The target is a DUF2442 domain-containing protein from Actinomycetota.

Target sequence: MLEVTVLRPYAQFPDETVIAYSDIREDQTVEIAIERPRDWGFDSARCLMPAYRWFDIDGFSDKDLAGFELFLRNNAPLIFEFANDPNSGWRAA

Starting nanobody: EVQLVESGGGLVQPGGSLTLSCAASGSIFSINNVAWYRQAPGKKRELVAGILFGGVTYYADSVKGRFTISRDNAKNSVYLQMNSLRAEDTAVYYCAVIPRGRSRPGHWGQGTLVTVSS

Predicted complex (target, then binder):
């Protein structure tokens, strides 16, 4: 069974790493996806906020995740604001 | 089992254009990341372009502004529009699917040859 989570971009870093967020869920959680391009593929990780539970990690080191977690904690109010807003993040095509 | 079928390769002059297509069995492109890779003789297979979560596109520096990746979920197909082709774009091009939570492709097509030569 494959689940589809709709994700909207929140930030893109100079190395083209993208951080994206889901709509807020009924249990008041937001799923974060992080992808960093490589010449062979993409490093990938998921994080469930506000618990900061990391899962589906491939290619990122513990140091990478610690840096991203600090970023997410510093941005949590805005991320949750965007996740609660149906018009947030990106323009409809 | 998933099958990916590339098409559209061929011989083209420098400055020309080609459109590559990748068709899949099932709805695999709506639920996974999709990417195009290429491999020239004697070189490592390299990522060229990808469609990631939320529809965000990625392009290698060597093809930015010249190549465009797109997806048609209704036709279960992914495309790579290649413009302003150069000799160094000569390679076998592969369509690939990267499963959720993975950094590398889990499924590959058989490849389609693109030759850029005068």
């Amino acid at each position: 069974m494959l689940e589809v989570t709709v994700l909207r971009p929140y930030a893109q870093f100079p190395d083209e790493t993208v951080i994206a967020y889901s709509d807020i869920r009924e249990d008041q959680t937001v799923e974060i996806a992080i992808e960093r391009p490589r010449d062979w593929g993409f490093d990938s990780a998921r994080c469930l906020m506000p618990a900061y539970r990391w899962f589906d990690i491939d290619g990122f080191s513990d140091k990478d995740l610690a840096g991203f977690e600090l970023f997410l904690r510093n941005n949590a109010p805005l991320i949750f604001e965007f996740a609660n807003d149906p018009n947030s993040g990106w323009r409809a095509a | 089992e998933v099958q990916l079928v590339e098409s559209g390769g061929g011989l083209v002059q420098p400055g020309g254009s080609l459109t590559l297509s990748c068709a899949a069995s099932g709805s695999i492109f709506s639920i996974n990341n999709v990417a195009w890779y290429r491999q020239a003789p004697g070189k490592k297979r390299e990522l060229v372009a990808g469609i990631l979560f939320g529809g965000v596109t990625y392009y290698a520096d060597s093809v930015k502004g010249r190549f465009t990746i797109s997806r048609d979920n209704a036709k279960n197909s992914v495309y790579l529009q290649m413009n302003s082709l150069r000799a160094e774009d000569t390679a076998v091009y592969y369509c690939a699917v990267i499963p959720r939570g993975r950094s590398r492709p889990g499924h590959w097509g058989q490849g389609t040859l693109v030759t850029v030569s005068s």

All structures and binding effects described here are predicted by computer rather than measured in a laboratory.

Q: What does S103D, in the nanobody's CDR3, do?

A: Predicted affinity is far lower than for the starting design. Ser103 hydrogen-bonds to target Asp58 and pairs backbone to backbone with target Phe42. The mutant cannot be placed reliably on the target, plausibly because aspartate crowds this spot and repels the target's Asp58.

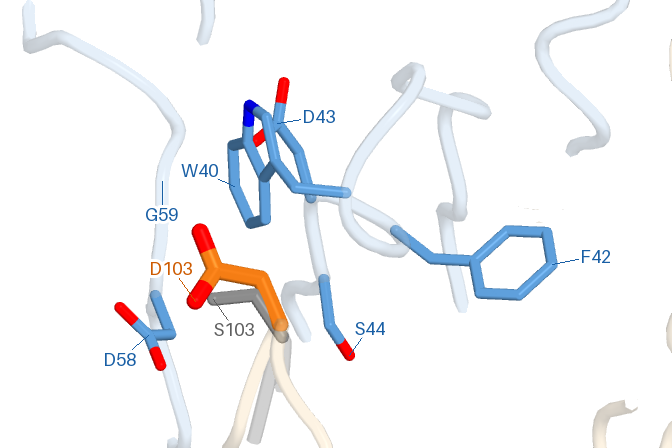
S103D overlaid on the earlier pose, with the old side chain gray, the new one orange and target residues, including Phe42 and Asp58, blue. Each close-up shows one of several predicted models, with close polar atoms joined by dashes; the text counts only contacts that most of the models share.

Q: How does L52Y in CDR2 fare?

A: It comes out far behind in the prediction. Leu52 rests against target Glu35 and Phe42. With tyrosine, no convincing binding mode emerges, which suggests too little room for the larger ring.

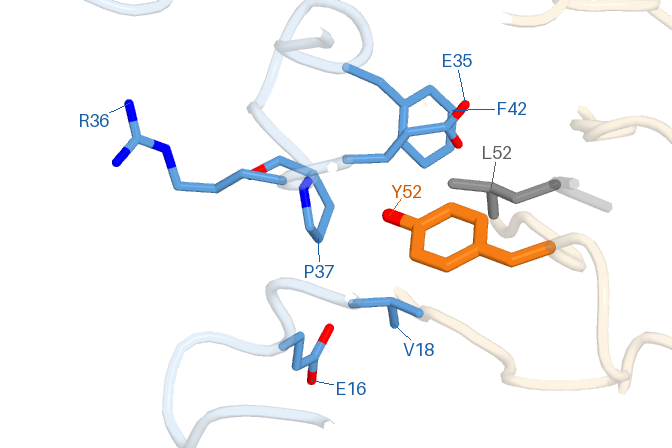
L52Y beside target Val18, Glu35 and Phe42.

Q: What about V34M in CDR1 together with G54S in CDR2?

A: Predicted affinity falls sharply. Val34 has no lasting contact with the target, and Gly54 only grazes target Leu7 and Trp90. The mutant's placement is uncertain, so the contacts cannot say which substitution is responsible.

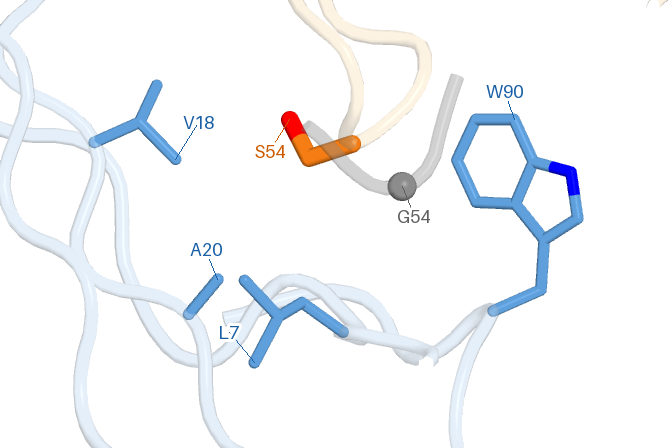
G54S near target Leu7, Val18 and Trp90.

Q: What is the effect of S30N in CDR1?

A: The prediction is about level, and the starting design remains the current lead. Ser30 makes no steady contact and asparagine merely brushes target Val4, as suits a peripheral position.

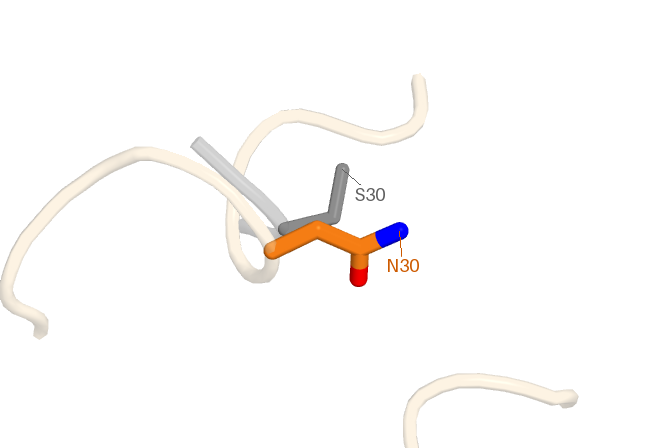
S30N, with no target residue close enough to draw.

Q: How does I98Y in CDR3 compare?

A: Its predicted affinity is much lower. Ile98 lies against target Phe42, while the mutant finds no dependable fit. A compact aliphatic side chain probably suits that space better than a long, polar-tipped ring.

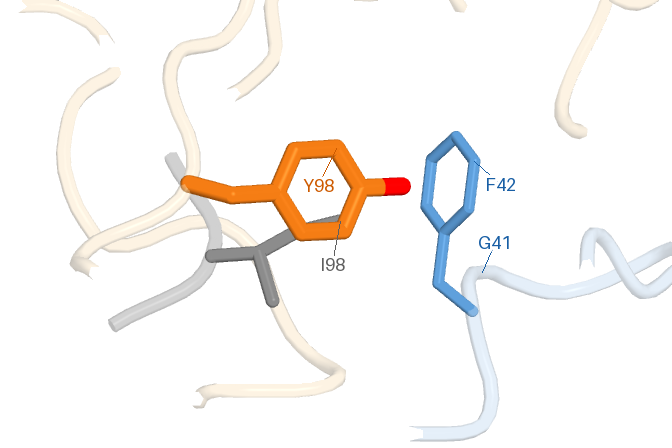
I98Y beside target Gly41 and Phe42.

Q: What happens when I31V in CDR1 accompanies G54S?

A: This mutant comes out ahead in the prediction and becomes the current lead. Ile31 touches target Leu2 and Val4, and the shorter valine keeps only Val4. Ser54 settles against target Leu7, which glycine hardly reaches. That added packing may help, but neither substitution is tested alone. Since serine is acceptable here, V34M becomes the likelier cause of the earlier pair's loss.

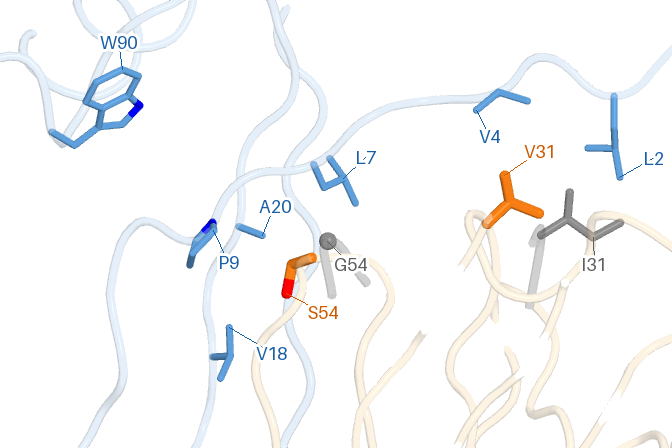
I31V and G54S with target Leu2, Val4 and Leu7.

Q: What does F53V do in CDR2?

A: Predicted affinity is far higher, and the substitution is carried forward. Phe53 contacts target Leu7 and Arg46, whereas valine keeps just Leu7. In the binder's CDR3, the Gly101 backbone gains a hydrogen bond to target Ser44, while Arg100 loses its packing with target Arg46 and its salt bridge to target Asp56. A smaller hydrophobic side chain may let CDR2 sit more comfortably.

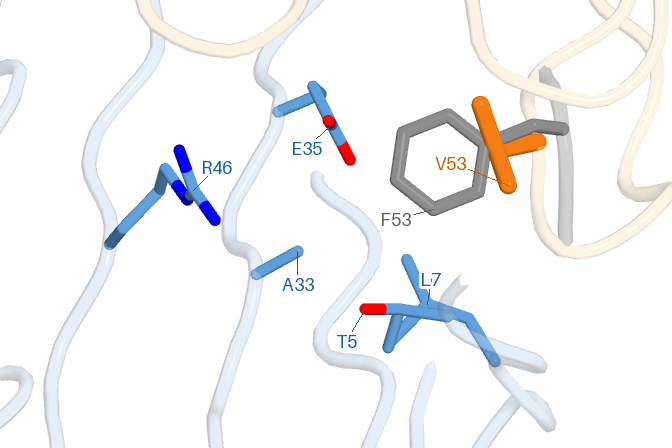
F53V near target Leu7, Glu35 and Arg46.

Q: How does the current lead respond to S103W?

A: The mutant falls far behind in the prediction. Ser103 nestles against target Trp40 and Asp58, hydrogen-bonding to Asp58 and the target's Phe42 backbone. Tryptophan yields no reliable complex, probably because its bulk prevents such a close approach.

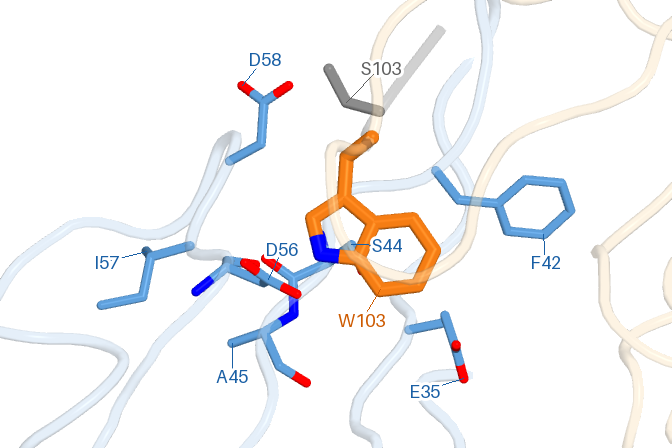
S103W overlaid on the earlier pose, near target Phe42, Ser44 and Asp58.

Q: What follows from P99L in CDR3?

A: Predicted affinity is higher, making this mutant the current lead. Neither proline nor leucine steadily touches the target. Binder Arg100 regains target Arg46 and the salt bridge to Asp56, while binder Gly101 loses its bond to target Ser44. Removing proline may relax the loop, but the opposite exchange also accompanies a gain in F53V, so these contacts alone do not explain the result.

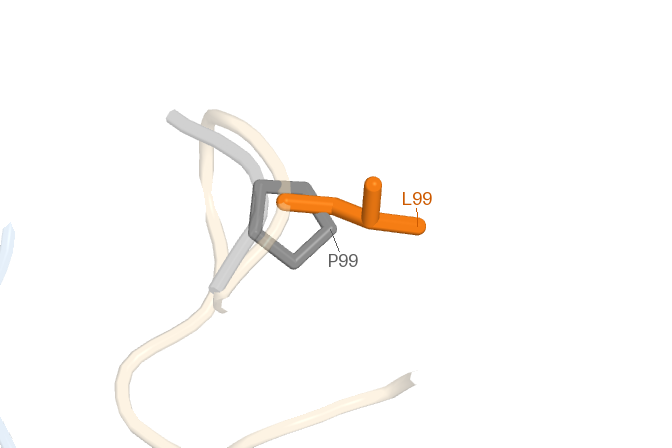
P99L, with no target residue near enough to show.

Q: What if V53F now restores the phenylalanine?

A: Predicted affinity drops steeply, so Val53 stays. Both side chains touch target Leu7, and the ring adds no new partner. Valine is thus favored with either proline or leucine at binder position 99, perhaps because the ring is harder to accommodate.

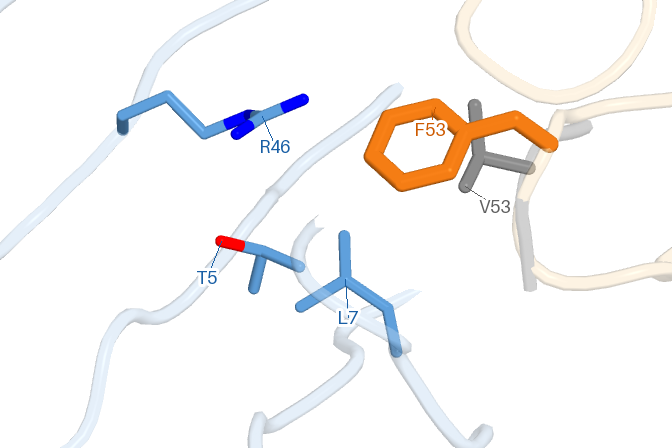
V53F near target Thr5, Leu7 and Arg46.

Q: How does S54F fare next door?

A: It lands far behind the current lead in the prediction. Ser54 touches target Leu7, and phenylalanine also reaches target Val18, Ala20 and Glu35. However, binder Leu52 loses target Val18 and binder Val53 loses target Leu7. The ring seems to win its contacts by displacing its neighbors.

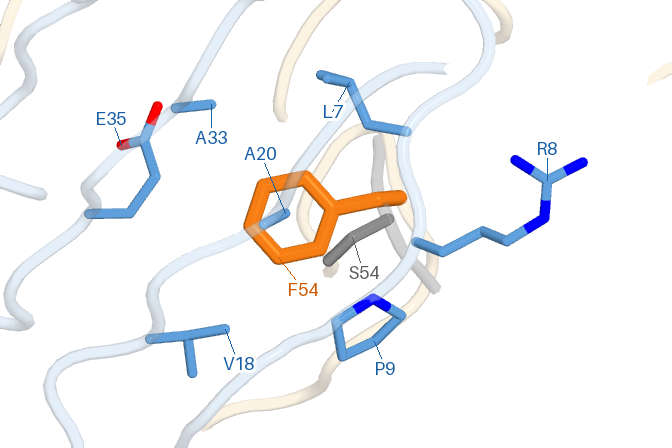
S54F among target Leu7, Val18, Ala20 and Glu35.

Q: What do S54W and S103L do together?

A: Predicted affinity is far lower, and no trustworthy pose is found. Ser54 lies against target Leu7, and Ser103 bonds to target Phe42 and Asp58. Either substitution could be responsible, since each adds bulk where another large residue has already fared poorly.

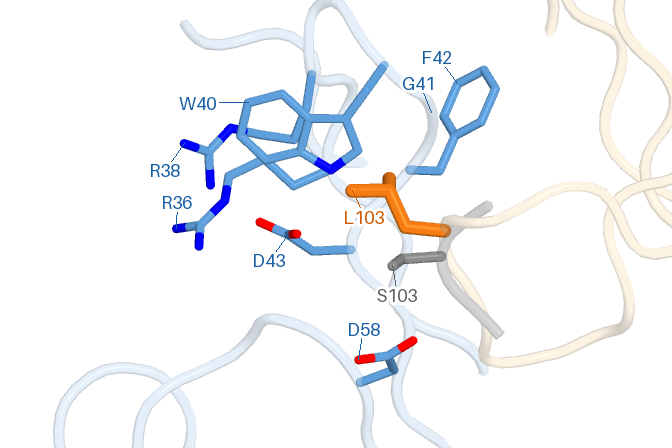
S103L overlaid on the earlier pose, near target Trp40, Phe42 and Asp58.

Q: What is the effect of Y58L in CDR2?

A: The prediction puts it far behind. Like tyrosine, leucine contacts target Glu16, Pro37 and Phe42. The mutant even adds a backbone hydrogen bond from binder Leu47 to target Asp39, plus packing of Ser54 against target Arg8 and Ser103 against target Trp40. These contacts do not explain the loss, though a flat ring may cover the proline and phenylalanine better.

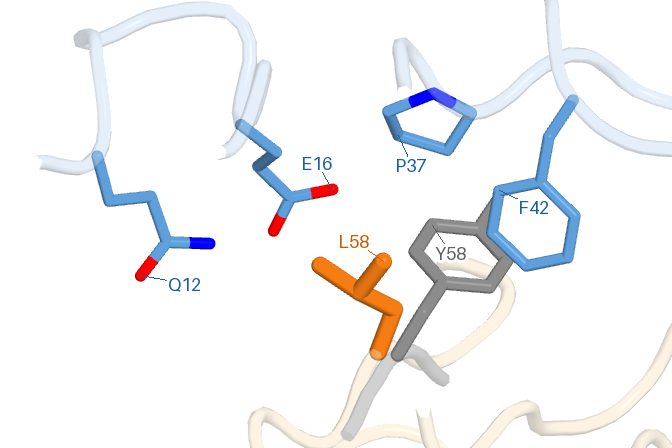
Y58L beside target Glu16, Pro37 and Phe42.

Q: And Y58D at the same position?

A: Predicted affinity is again much lower, this time without a dependable pose. Aspartate removes the ring that lies on target Pro37 and Phe42, and it would bring a negative charge near target Glu16. Both substitutions point to a need for the aromatic surface.

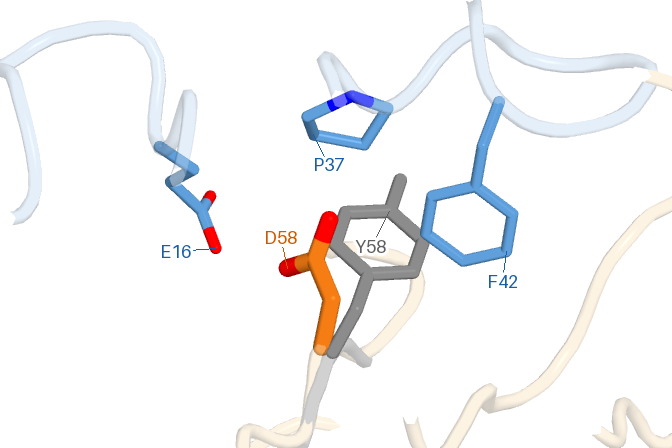
Y58D overlaid on the earlier pose, with target Glu16, Pro37 and Phe42.

Q: How does R102K in CDR3 compare?

A: Predicted affinity is essentially unchanged, and the current lead keeps arginine. Both side chains are positive and only skim target Phe42, Ser44 and Asp58, which likely makes them interchangeable.

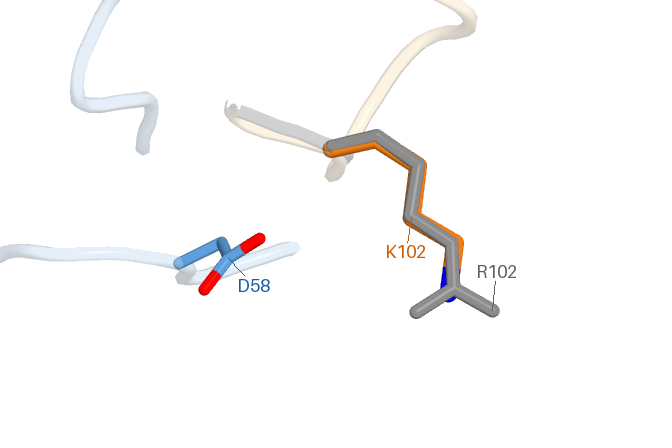
R102K near target Asp58.

Q: What happens with G101K and S103A, both in CDR3?

A: The pair trails far behind in the prediction. Gly101 lightly touches target Ser44 and the stretch from Asp56 to Asp58, while Ser103 bonds to target Phe42 and Asp58. The mutant has no settled placement. Lysine may crowd the loop and alanine lacks serine's hydroxyl, but their effects cannot be separated.

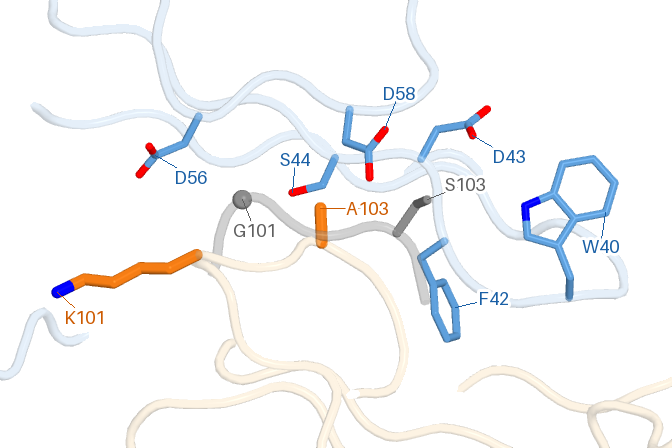
G101K and S103A overlaid on the earlier pose, near target Phe42, Ser44 and Asp58.

The best design in the series carries I31V, F53V, G54S and P99L. Its interface is confidently modelled, and its predicted affinity is far higher than that of the starting nanobody.

Final sequence: EVQLVESGGGLVQPGGSLTLSCAASGSIFSVNNVAWYRQAPGKKRELVAGILVSGVTYYADSVKGRFTISRDNAKNSVYLQMNSLRAEDTAVYYCAVILRGRSRPGHWGQGTLVTVSS

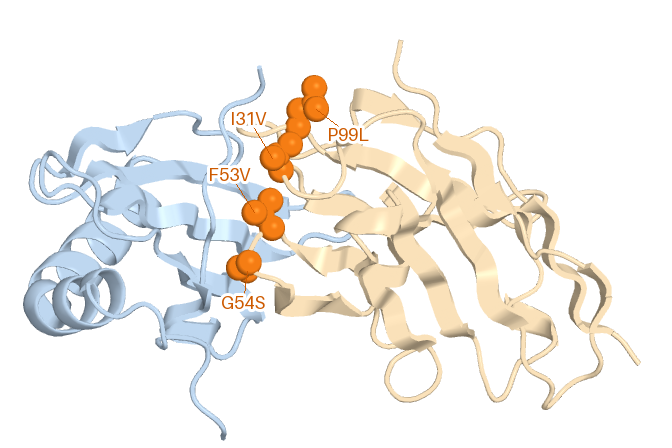
The final complex, with the target pale blue, the binder pale orange and the side chains that differ from the start as orange spheres.

The predictions favor a binder that surrounds target Phe42 with Leu47, Leu52, Tyr58 and Ile98, keeping aliphatic side chains at 52 and 98 and an aromatic ring at 58. They also favor a small, hydrogen-bonding serine at binder position 103, next to the target's Asp58 and Phe42 backbone. Compact residues suit the surface near the target's N-terminus: binder Val31 meets Val4, binder Val53 and Ser54 meet Leu7, and binder Val56 meets Pro9. Leucine is preferred to proline at binder position 99, apparently indirectly.

Other modelled contacts go untested by substitution. Binder Tyr37 and Arg104 lie against target Trp40, binder Asn33 hydrogen-bonds to target Glu35, and binder Lys64 and Arg100 form salt bridges with target Glu16 and Asp56, respectively.

On the binder, the predictions tolerate conservative substitutions at 30 and 102. They argue against large rings at 52, 53, 54 and 98, acidic residues at 58 and 103, and giving up either the Tyr58 ring or the small Ser103.